A minibinder for a Nocardia HEAT repeat protein

The binder covered a mostly helical surface of its target, a HEAT repeat domain-containing protein from Nocardia. This surface ran from acidic residues at one end, past two tyrosines, to a nonpolar leucine and phenylalanine at the other.

Target sequence: MEWDVRRDATWLLGNLLPDTEALHRLTALLEDEDTAVEQEAAEVLVRRGDSYGLLAVLANLGARVEDPDADYIAYRLRELQLFEQIPVLQLARQYADKYPSGPIHEGIRQLEDLFGAEVAPDG

Starting binder, 69 residues: MTEADEREIRSLLEIRLRAAEARGLTSPAALEIVAQMALAAFARNNGGSREFREEARAKTREILDELRA

Structure prediction before any mutation:
């Protein structure tokens, strides 16, 4: 299946949220072979997936520390925060105490490293 | 990588550079952020192999340097 068909499917799955199967399908697309699909899945999960969507994206980033393809997801999240007024880092920080270790913790740490110093004030 | 691809990268960089400058984000670190976001946007729009993404990364840096000249 072509990458653009899979990318477009993320939006269709997003329209079904909070449906559990749609959430699981979007989470699996975070590890698609094409970063175009991965980035879109991450954006849909953050925008429409509530806490479960955000946590899935954080866990994915934390599990893929040495994977350069996962960096593209982080770059898109930073863009959402800087230019689309979605407080990704602030939302992620709300879970820091609840996840003191593990993949979600590492995902939060990665976002802190990438955007903590460059985040616009008082977002 | 085609000339159309290069024009797209330039456009994505220009838009993001202007948005960053409007927010006072003009340091070398901010420019690296601009390049990373433009690269991710190009990858979202076009898909492609890991090799194509590496080619796009190199071209993005090159074009950013041109825009700064």
């Amino acid at each position: 299946m072509e990458w653009d068909v899979r990318r477009d499917a993320t939006w269709l799955l997003g329209n079904l949220l909070p449906d559990t199967e749609a959430l699981h399908r979007l989470t699996a697309l975070l590890e698609d072979e094409d970063t175009a699909v991965e980035q879109e899945a991450a954006e849909v999960l953050v925008r429409r997936g509530d806490s479960y969507g955000l946590l899935a994206v954080l866990a994915n980033l934390g599990a893929r520390v040495e994977d350069p393809d996962a960096d593209y997801i982080a770059y898109r999240l930073r863009e959402l925060q800087l230019f689309e007024q979605i407080p990704v880092l602030q939302l992620a920080r709300q879970y820091a105490d609840k996840y003191p270790s593990g993949p979600i913790h590492e995902g939060i740490r990665q976002l802190e490293d990438l955007f903590g110093a460059e985040v616009a004030p008082d977002g | 990588m085609t000339e159309a691809d290069e024009r797209e990268i330039r456009s994505l960089l220009e838009i993001r550079l202007r948005a960053a400058e409007a927010r006072g984000l003009t340091s070398p670190a901010a420019l690296e952020i601009v390049a990373q976001m433009a690269l991710a946007a190009f990858a979202r729009n076009n898909g492609g192999s890991r090799e194509f993404r590496e080619e796009a990364r190199a071209k993005t840096r090159e074009i950013l340097d041109e825009l700064r000249a």

All structures, and each mutation's effect on binding, were computed rather than measured. Every design was made by mutating the reference, the best binder so far.

Design 1. Leu25→Asp replaced a loop residue that lay against target Leu82. The design was predicted to bind better and became the reference. Asp25 sat near the like-charged target Glu118, which hardly explained the gain, but binder Met37 picked up target Tyr75 and Arg78, perhaps through improved seating of helix 2.

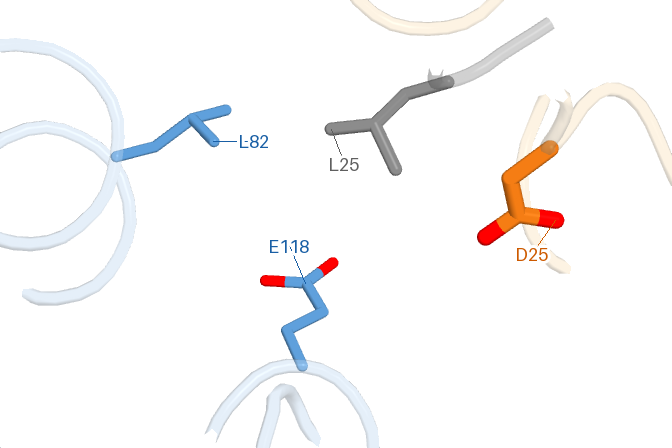
Leu25→Asp, with the old side chain gray, the new one orange, and target Leu82 and Glu118 blue. Dashes in these pictures mark polar contacts in a single prediction; a bond that most other predictions lack is treated as absent in the text.

Design 2. Arg23→Ile, Met37→Tyr and Leu39→Tyr changed residues touching, respectively, target Leu82, the target helix from Tyr75 to Phe83, and target Tyr72. Predicted binding was far worse. Tyr39 kept its partner, Ile23 had no stable one, and Tyr37 retained only target Glu79. Lost nonpolar packing was a plausible cause.

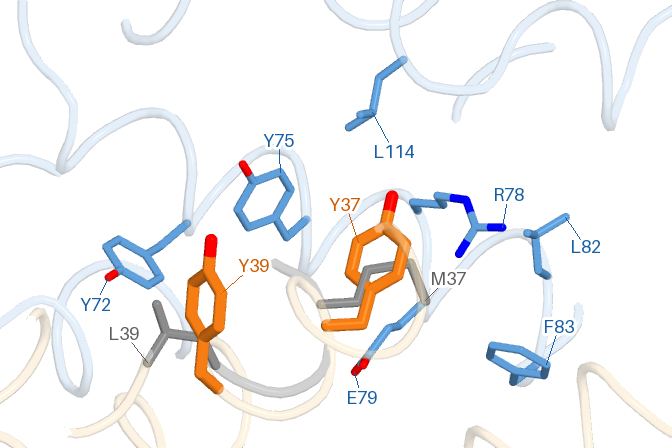
Met37→Tyr and Leu39→Tyr with target Tyr72, Tyr75, Glu79 and Phe83.

Design 3. Asp25→Met, Gln36→Arg and Ala43→Ile came together. Asp25 had been near target Glu118, Gln36 rested on target Tyr75, and Ala43 grazed target Thr35, Ala36 and Gln39. Predicted to bind better, this became the reference. Met25 met target Glu118, Arg36 formed a salt bridge with target Asp71, and Ile43 reached target Ala36 and Tyr72. Better charge pairing and fuller packing may both have helped.

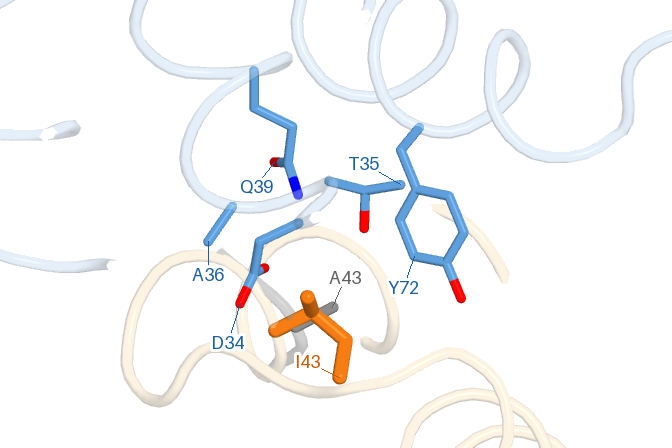
Ala43→Ile with target Thr35, Ala36, Gln39 and Tyr72.

Design 4. Arg36→Glu and Ile43→Asn altered two of those new residues, alongside Arg44→Leu and Arg53→Met. Arg44 had paired with target Glu40 and Glu43, and Arg53 with target Asp69. The combination was predicted to bind far worse, and no reliable complex emerged. Removing three arginines and adding an acid probably suited this acidic surface poorly.

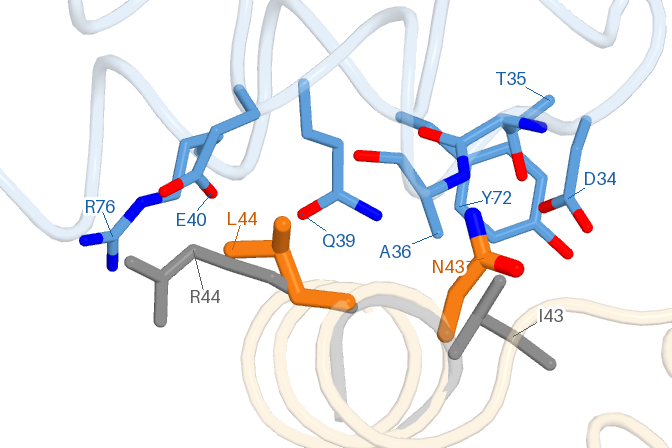
Arg44→Leu and Ile43→Asn, overlaid on the reference pose, with target Ala36, Glu40 and Arg76.

Design 5. Arg57→Met changed a helix 3 residue that only brushed target Tyr72. Modelled binding was much worse. Met57 made no lasting contact, and binder Arg36 lost its salt bridge, among other shifts. These contacts did not explain so large a drop.

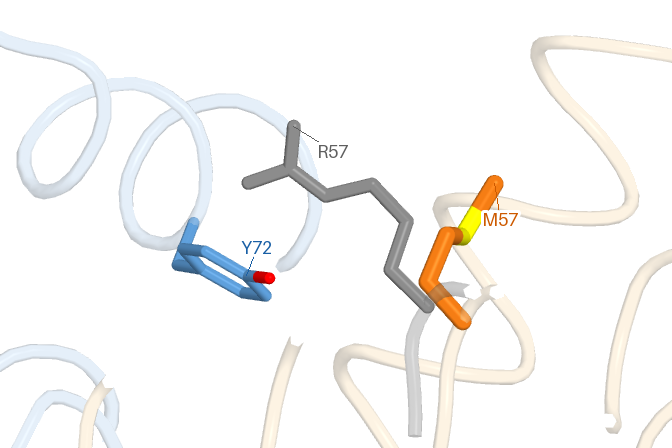
Arg57→Met beside target Tyr72.

Design 6. Arg36→Gln, Met37→Leu, Ala40→Asn and Asn45→Gln all lay in helix 2. On the target, the old residues had respectively paired with Asp71, spanned Tyr75 to Leu82, bonded to Gln39, and skimmed Trp3 and Arg7. The design was predicted to bind far worse. Asn40 added contacts with target Tyr72, but Gln36 lacked the salt bridge and Leu37 missed target Arg78 and Leu82. Helix 1 also lost packing against target Phe83, so the losses probably outweighed the gains.

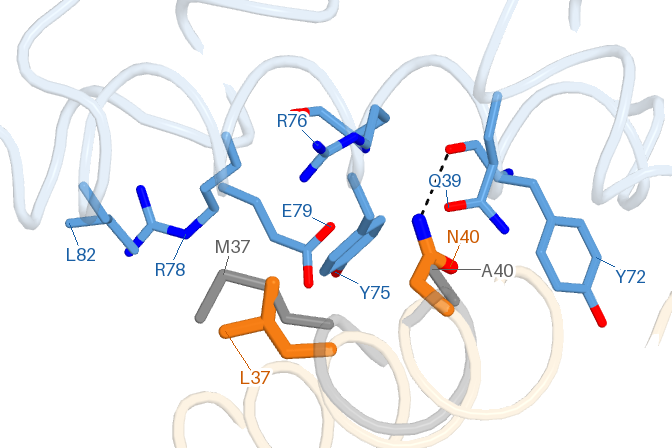
Met37→Leu and Ala40→Asn with target Gln39, Tyr72, Tyr75 and Glu79.

Design 7. Ala38→Lys lengthened a helix 2 residue in marginal contact with target Glu79. Binding was predicted to be far worse, with no dependable placement on the target. Lysine may have crowded the binder's own helices, though no contacts established this.

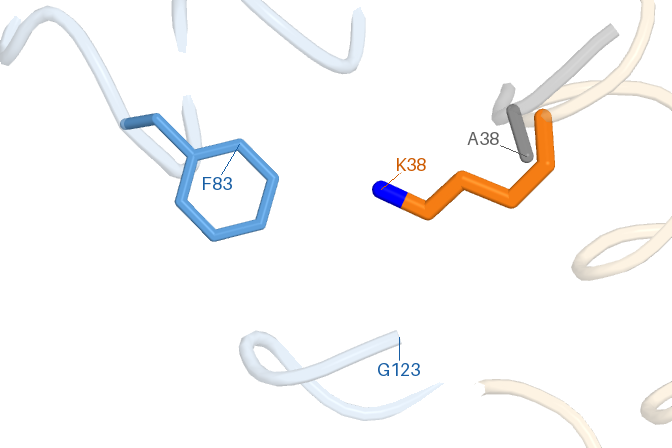
Ala38→Lys with target Phe83 and Gly123.

Design 8. Arg16→Tyr and Ala19→Lys in helix 1 accompanied Met37→Phe and Ala40→Gly. Arg16 and Ala19 had touched target Phe83, with Arg16 also pairing with target Glu79; Met37 spanned target Tyr75 to Leu82, and Ala40's backbone bonded to target Gln39. This design was predicted to bind better, and all four mutations entered the reference. Tyr16 hydrogen-bonded to target Glu79, Lys19 and Gly40 preserved their predecessors' contacts, and Phe37 extended its position's reach to target Phe83. Aromatic packing there was a likely contributor, although no mutation was tested alone.

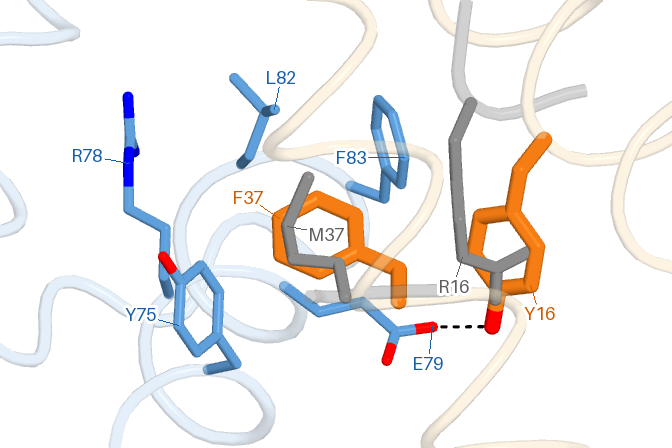
Met37→Phe and Arg16→Tyr with target Tyr75, Glu79, Leu82 and Phe83.

Design 9. Tyr16→Arg and Arg23→Phe changed two neighbours of target Phe83, while Arg44→Gln replaced a residue now salt-bridged to target Glu79. The prediction was for much worse binding. Gln44 hydrogen-bonded to target Gln39, Glu40 and Glu43, while Arg16 paired with target Glu79 but approached the positive target Arg76. Neutral hydrogen bonds may have been a poor substitute for Arg44's charge.

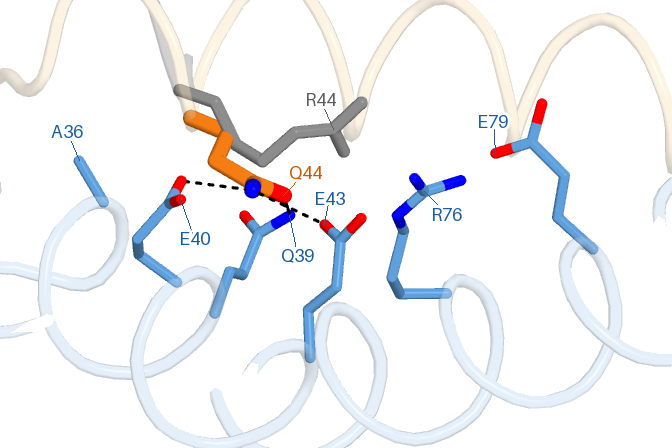
Arg44→Gln with target Gln39, Glu40, Glu43 and Glu79.

Design 10. Arg44→Phe alone replaced the residue contacting target Arg7, Gln39, Arg76 and Glu79. It was predicted to bind far worse and gave no convincing complex. A phenyl ring offers neither charge nor conventional hydrogen bonds, which this polar site probably required.

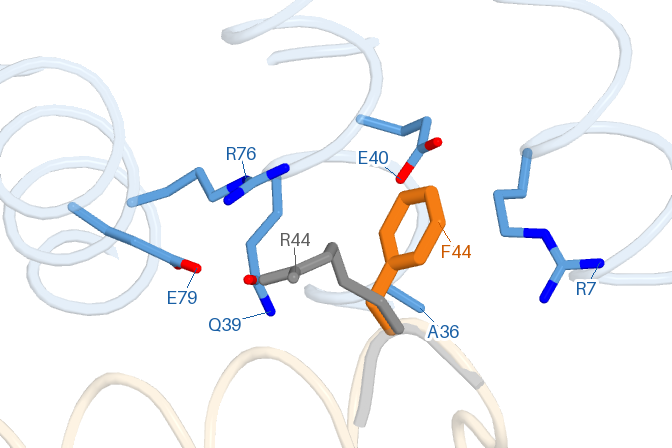
Arg44→Phe, overlaid on the reference pose, with target Arg7, Gln39, Arg76 and Glu79.

Design 11. Arg57→Glu reversed a charge at the fringe of target Asp71. Predicted binding was about the same, so the reference stayed. Glu57 hydrogen-bonded to target Tyr72 and binder Gly48 to target Thr35, possibly offsetting the loss of binder Arg36's salt bridge. Taken with design 5, this suggested that polarity mattered more here than the sign of the charge.

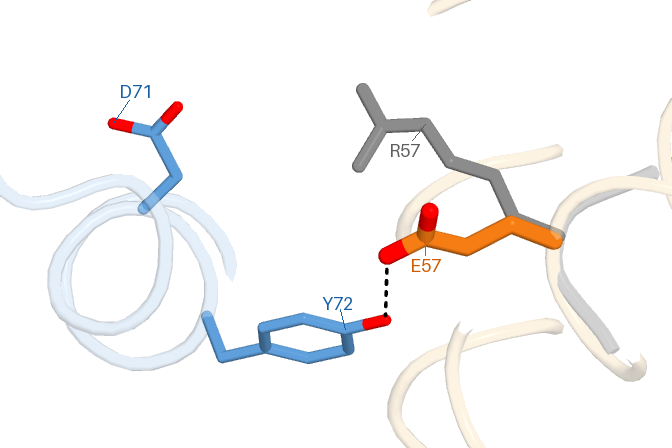
Arg57→Glu with target Asp71 and Tyr72.

Design 12. Gly40→Thr added a side chain where the backbone bonded to target Gln39. The design was predicted to bind about equally well and was not adopted. That bond survived, and binder Thr40 and Ile43 both met target Tyr72. A small side chain apparently fitted without adding much.

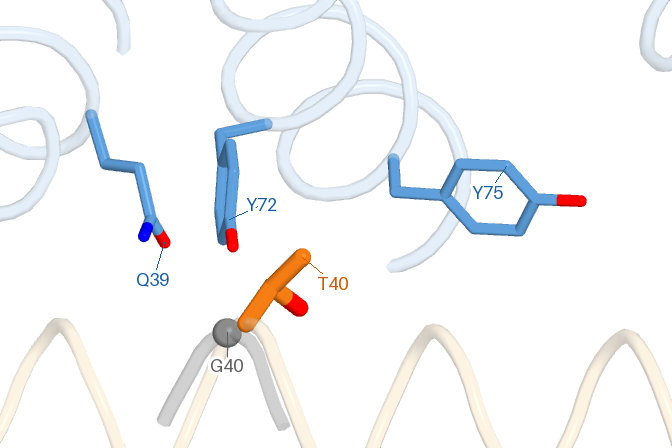
Gly40→Thr with target Gln39, Tyr72 and Tyr75.

Design 13. Arg23→Tyr, Gly47→Leu and Arg50→Met replaced a contact with target Phe83, a loop residue skirting target Trp3, Asp34 and Ala36, and a salt bridge to target Asp69. Computed binding was far worse, and the binder's position was uncertain. Losing that bridge or glycine's backbone freedom could have been responsible.

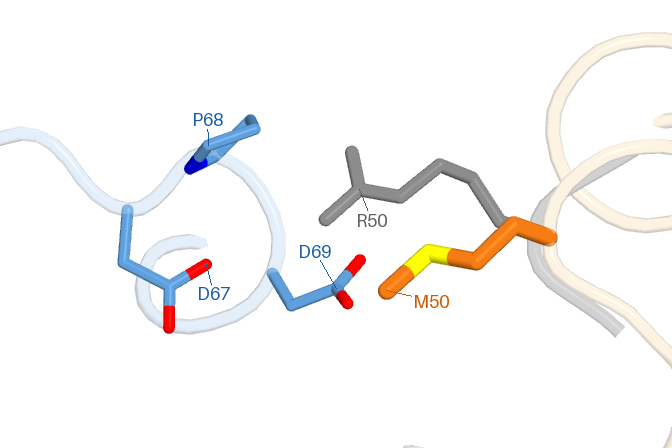
Arg50→Met, overlaid on the reference pose, with target Asp67, Pro68 and Asp69.

Design 14. Arg23→Pro altered a helix 1 residue resting on target Phe83. Little changed in predicted binding, and the reference stood. Pro23 lay against target Leu82, and binder Met25 regained target Glu118. Proline usually disrupts helices but was perhaps tolerated this near the helix end.

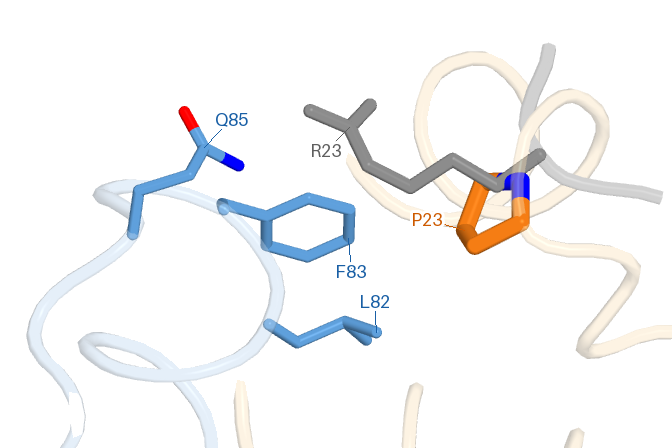
Arg23→Pro with target Leu82, Phe83 and Gln85.

Design 15. Gly40→Trp, Asn46→Met and Arg53→Tyr were combined. Gly40 had bonded to target Gln39, Asn46 grazed target Trp3, and Arg53 lay across target Thr35 and Tyr72 while pairing with target Asp69. This binder was predicted to bind much worse, with no trustworthy arrangement. Tryptophan's bulk or the missing salt bridge might have explained it.

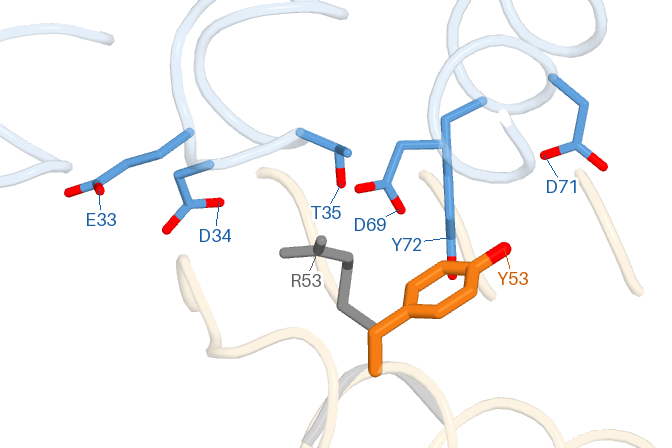
Arg53→Tyr, overlaid on the reference pose, with target Thr35, Asp69 and Tyr72.

Design 16. Ile33→Val shortened a helix 2 side chain touching target Tyr75. Predicted binding held roughly level, and the mutation was not kept. Val33 contacted target Tyr75 and Arg78, so either branched nonpolar residue seemed adequate.

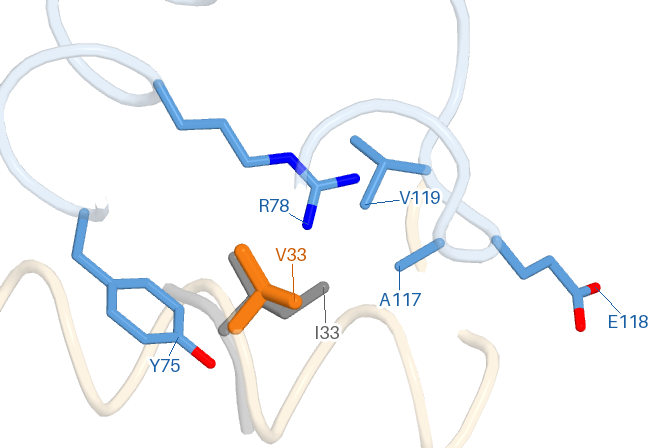
Ile33→Val with target Tyr75, Arg78 and Glu118.

Design 17. Tyr16→Val, Arg23→Lys, Met25→Ser and Arg36→Gln changed three residues covering target Glu79, Leu82 and Phe83, and one paired with target Asp71. Far worse binding was predicted, without a well-defined complex. Reduced nonpolar coverage and the lost charge pair probably contributed.

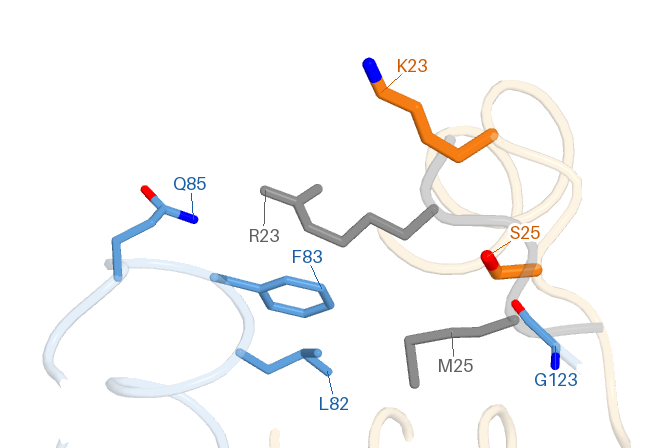
Arg23→Lys and Met25→Ser, overlaid on the reference pose, with target Leu82 and Phe83.

Design 8 was the best overall and was predicted to bind far better than the starting binder, with a confidently modelled interface. It carried Arg16→Tyr, Ala19→Lys, Leu25→Met, Gln36→Arg, Met37→Phe, Ala40→Gly and Ala43→Ile.

Final sequence: MTEADEREIRSLLEIYLRKAEARGMTSPAALEIVARFALGAFIRNNGGSREFREEARAKTREILDELRA

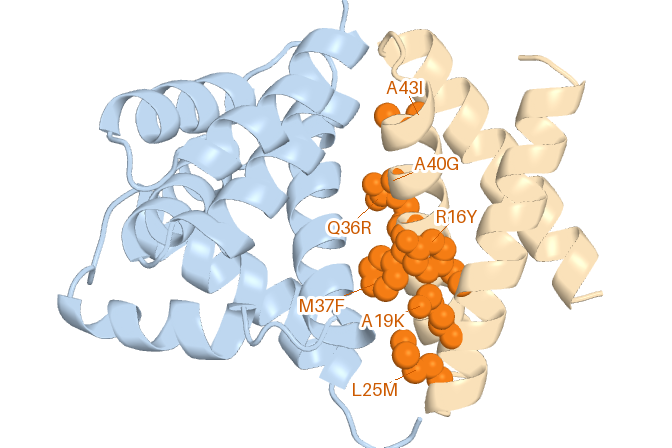
The final complex, with the target pale blue, the binder pale orange, and side chains differing from the start as orange spheres.

The predictions favored a binder with positive charges facing the target's acids. The clearest case was binder Arg44, beside target Gln39 and Glu79. Support for binder Arg50 and Arg53 at target Asp69, and binder Arg36 at target Asp71, came only from combined mutations. The same was true of the favored packing: aromatic binder Tyr16 and Phe37 around target Phe83, and nonpolar binder Ile43 against target Ala36. Elsewhere on the binder, the predictions favored small residues at 38 and 40, and tolerated proline at 23, valine at 33 and either charge at 57. They argued against phenylalanine at 44, lysine at 38, methionine at 57, and combinations that stripped away salt-bridging arginines or thinned the packing over target Leu82 and Phe83.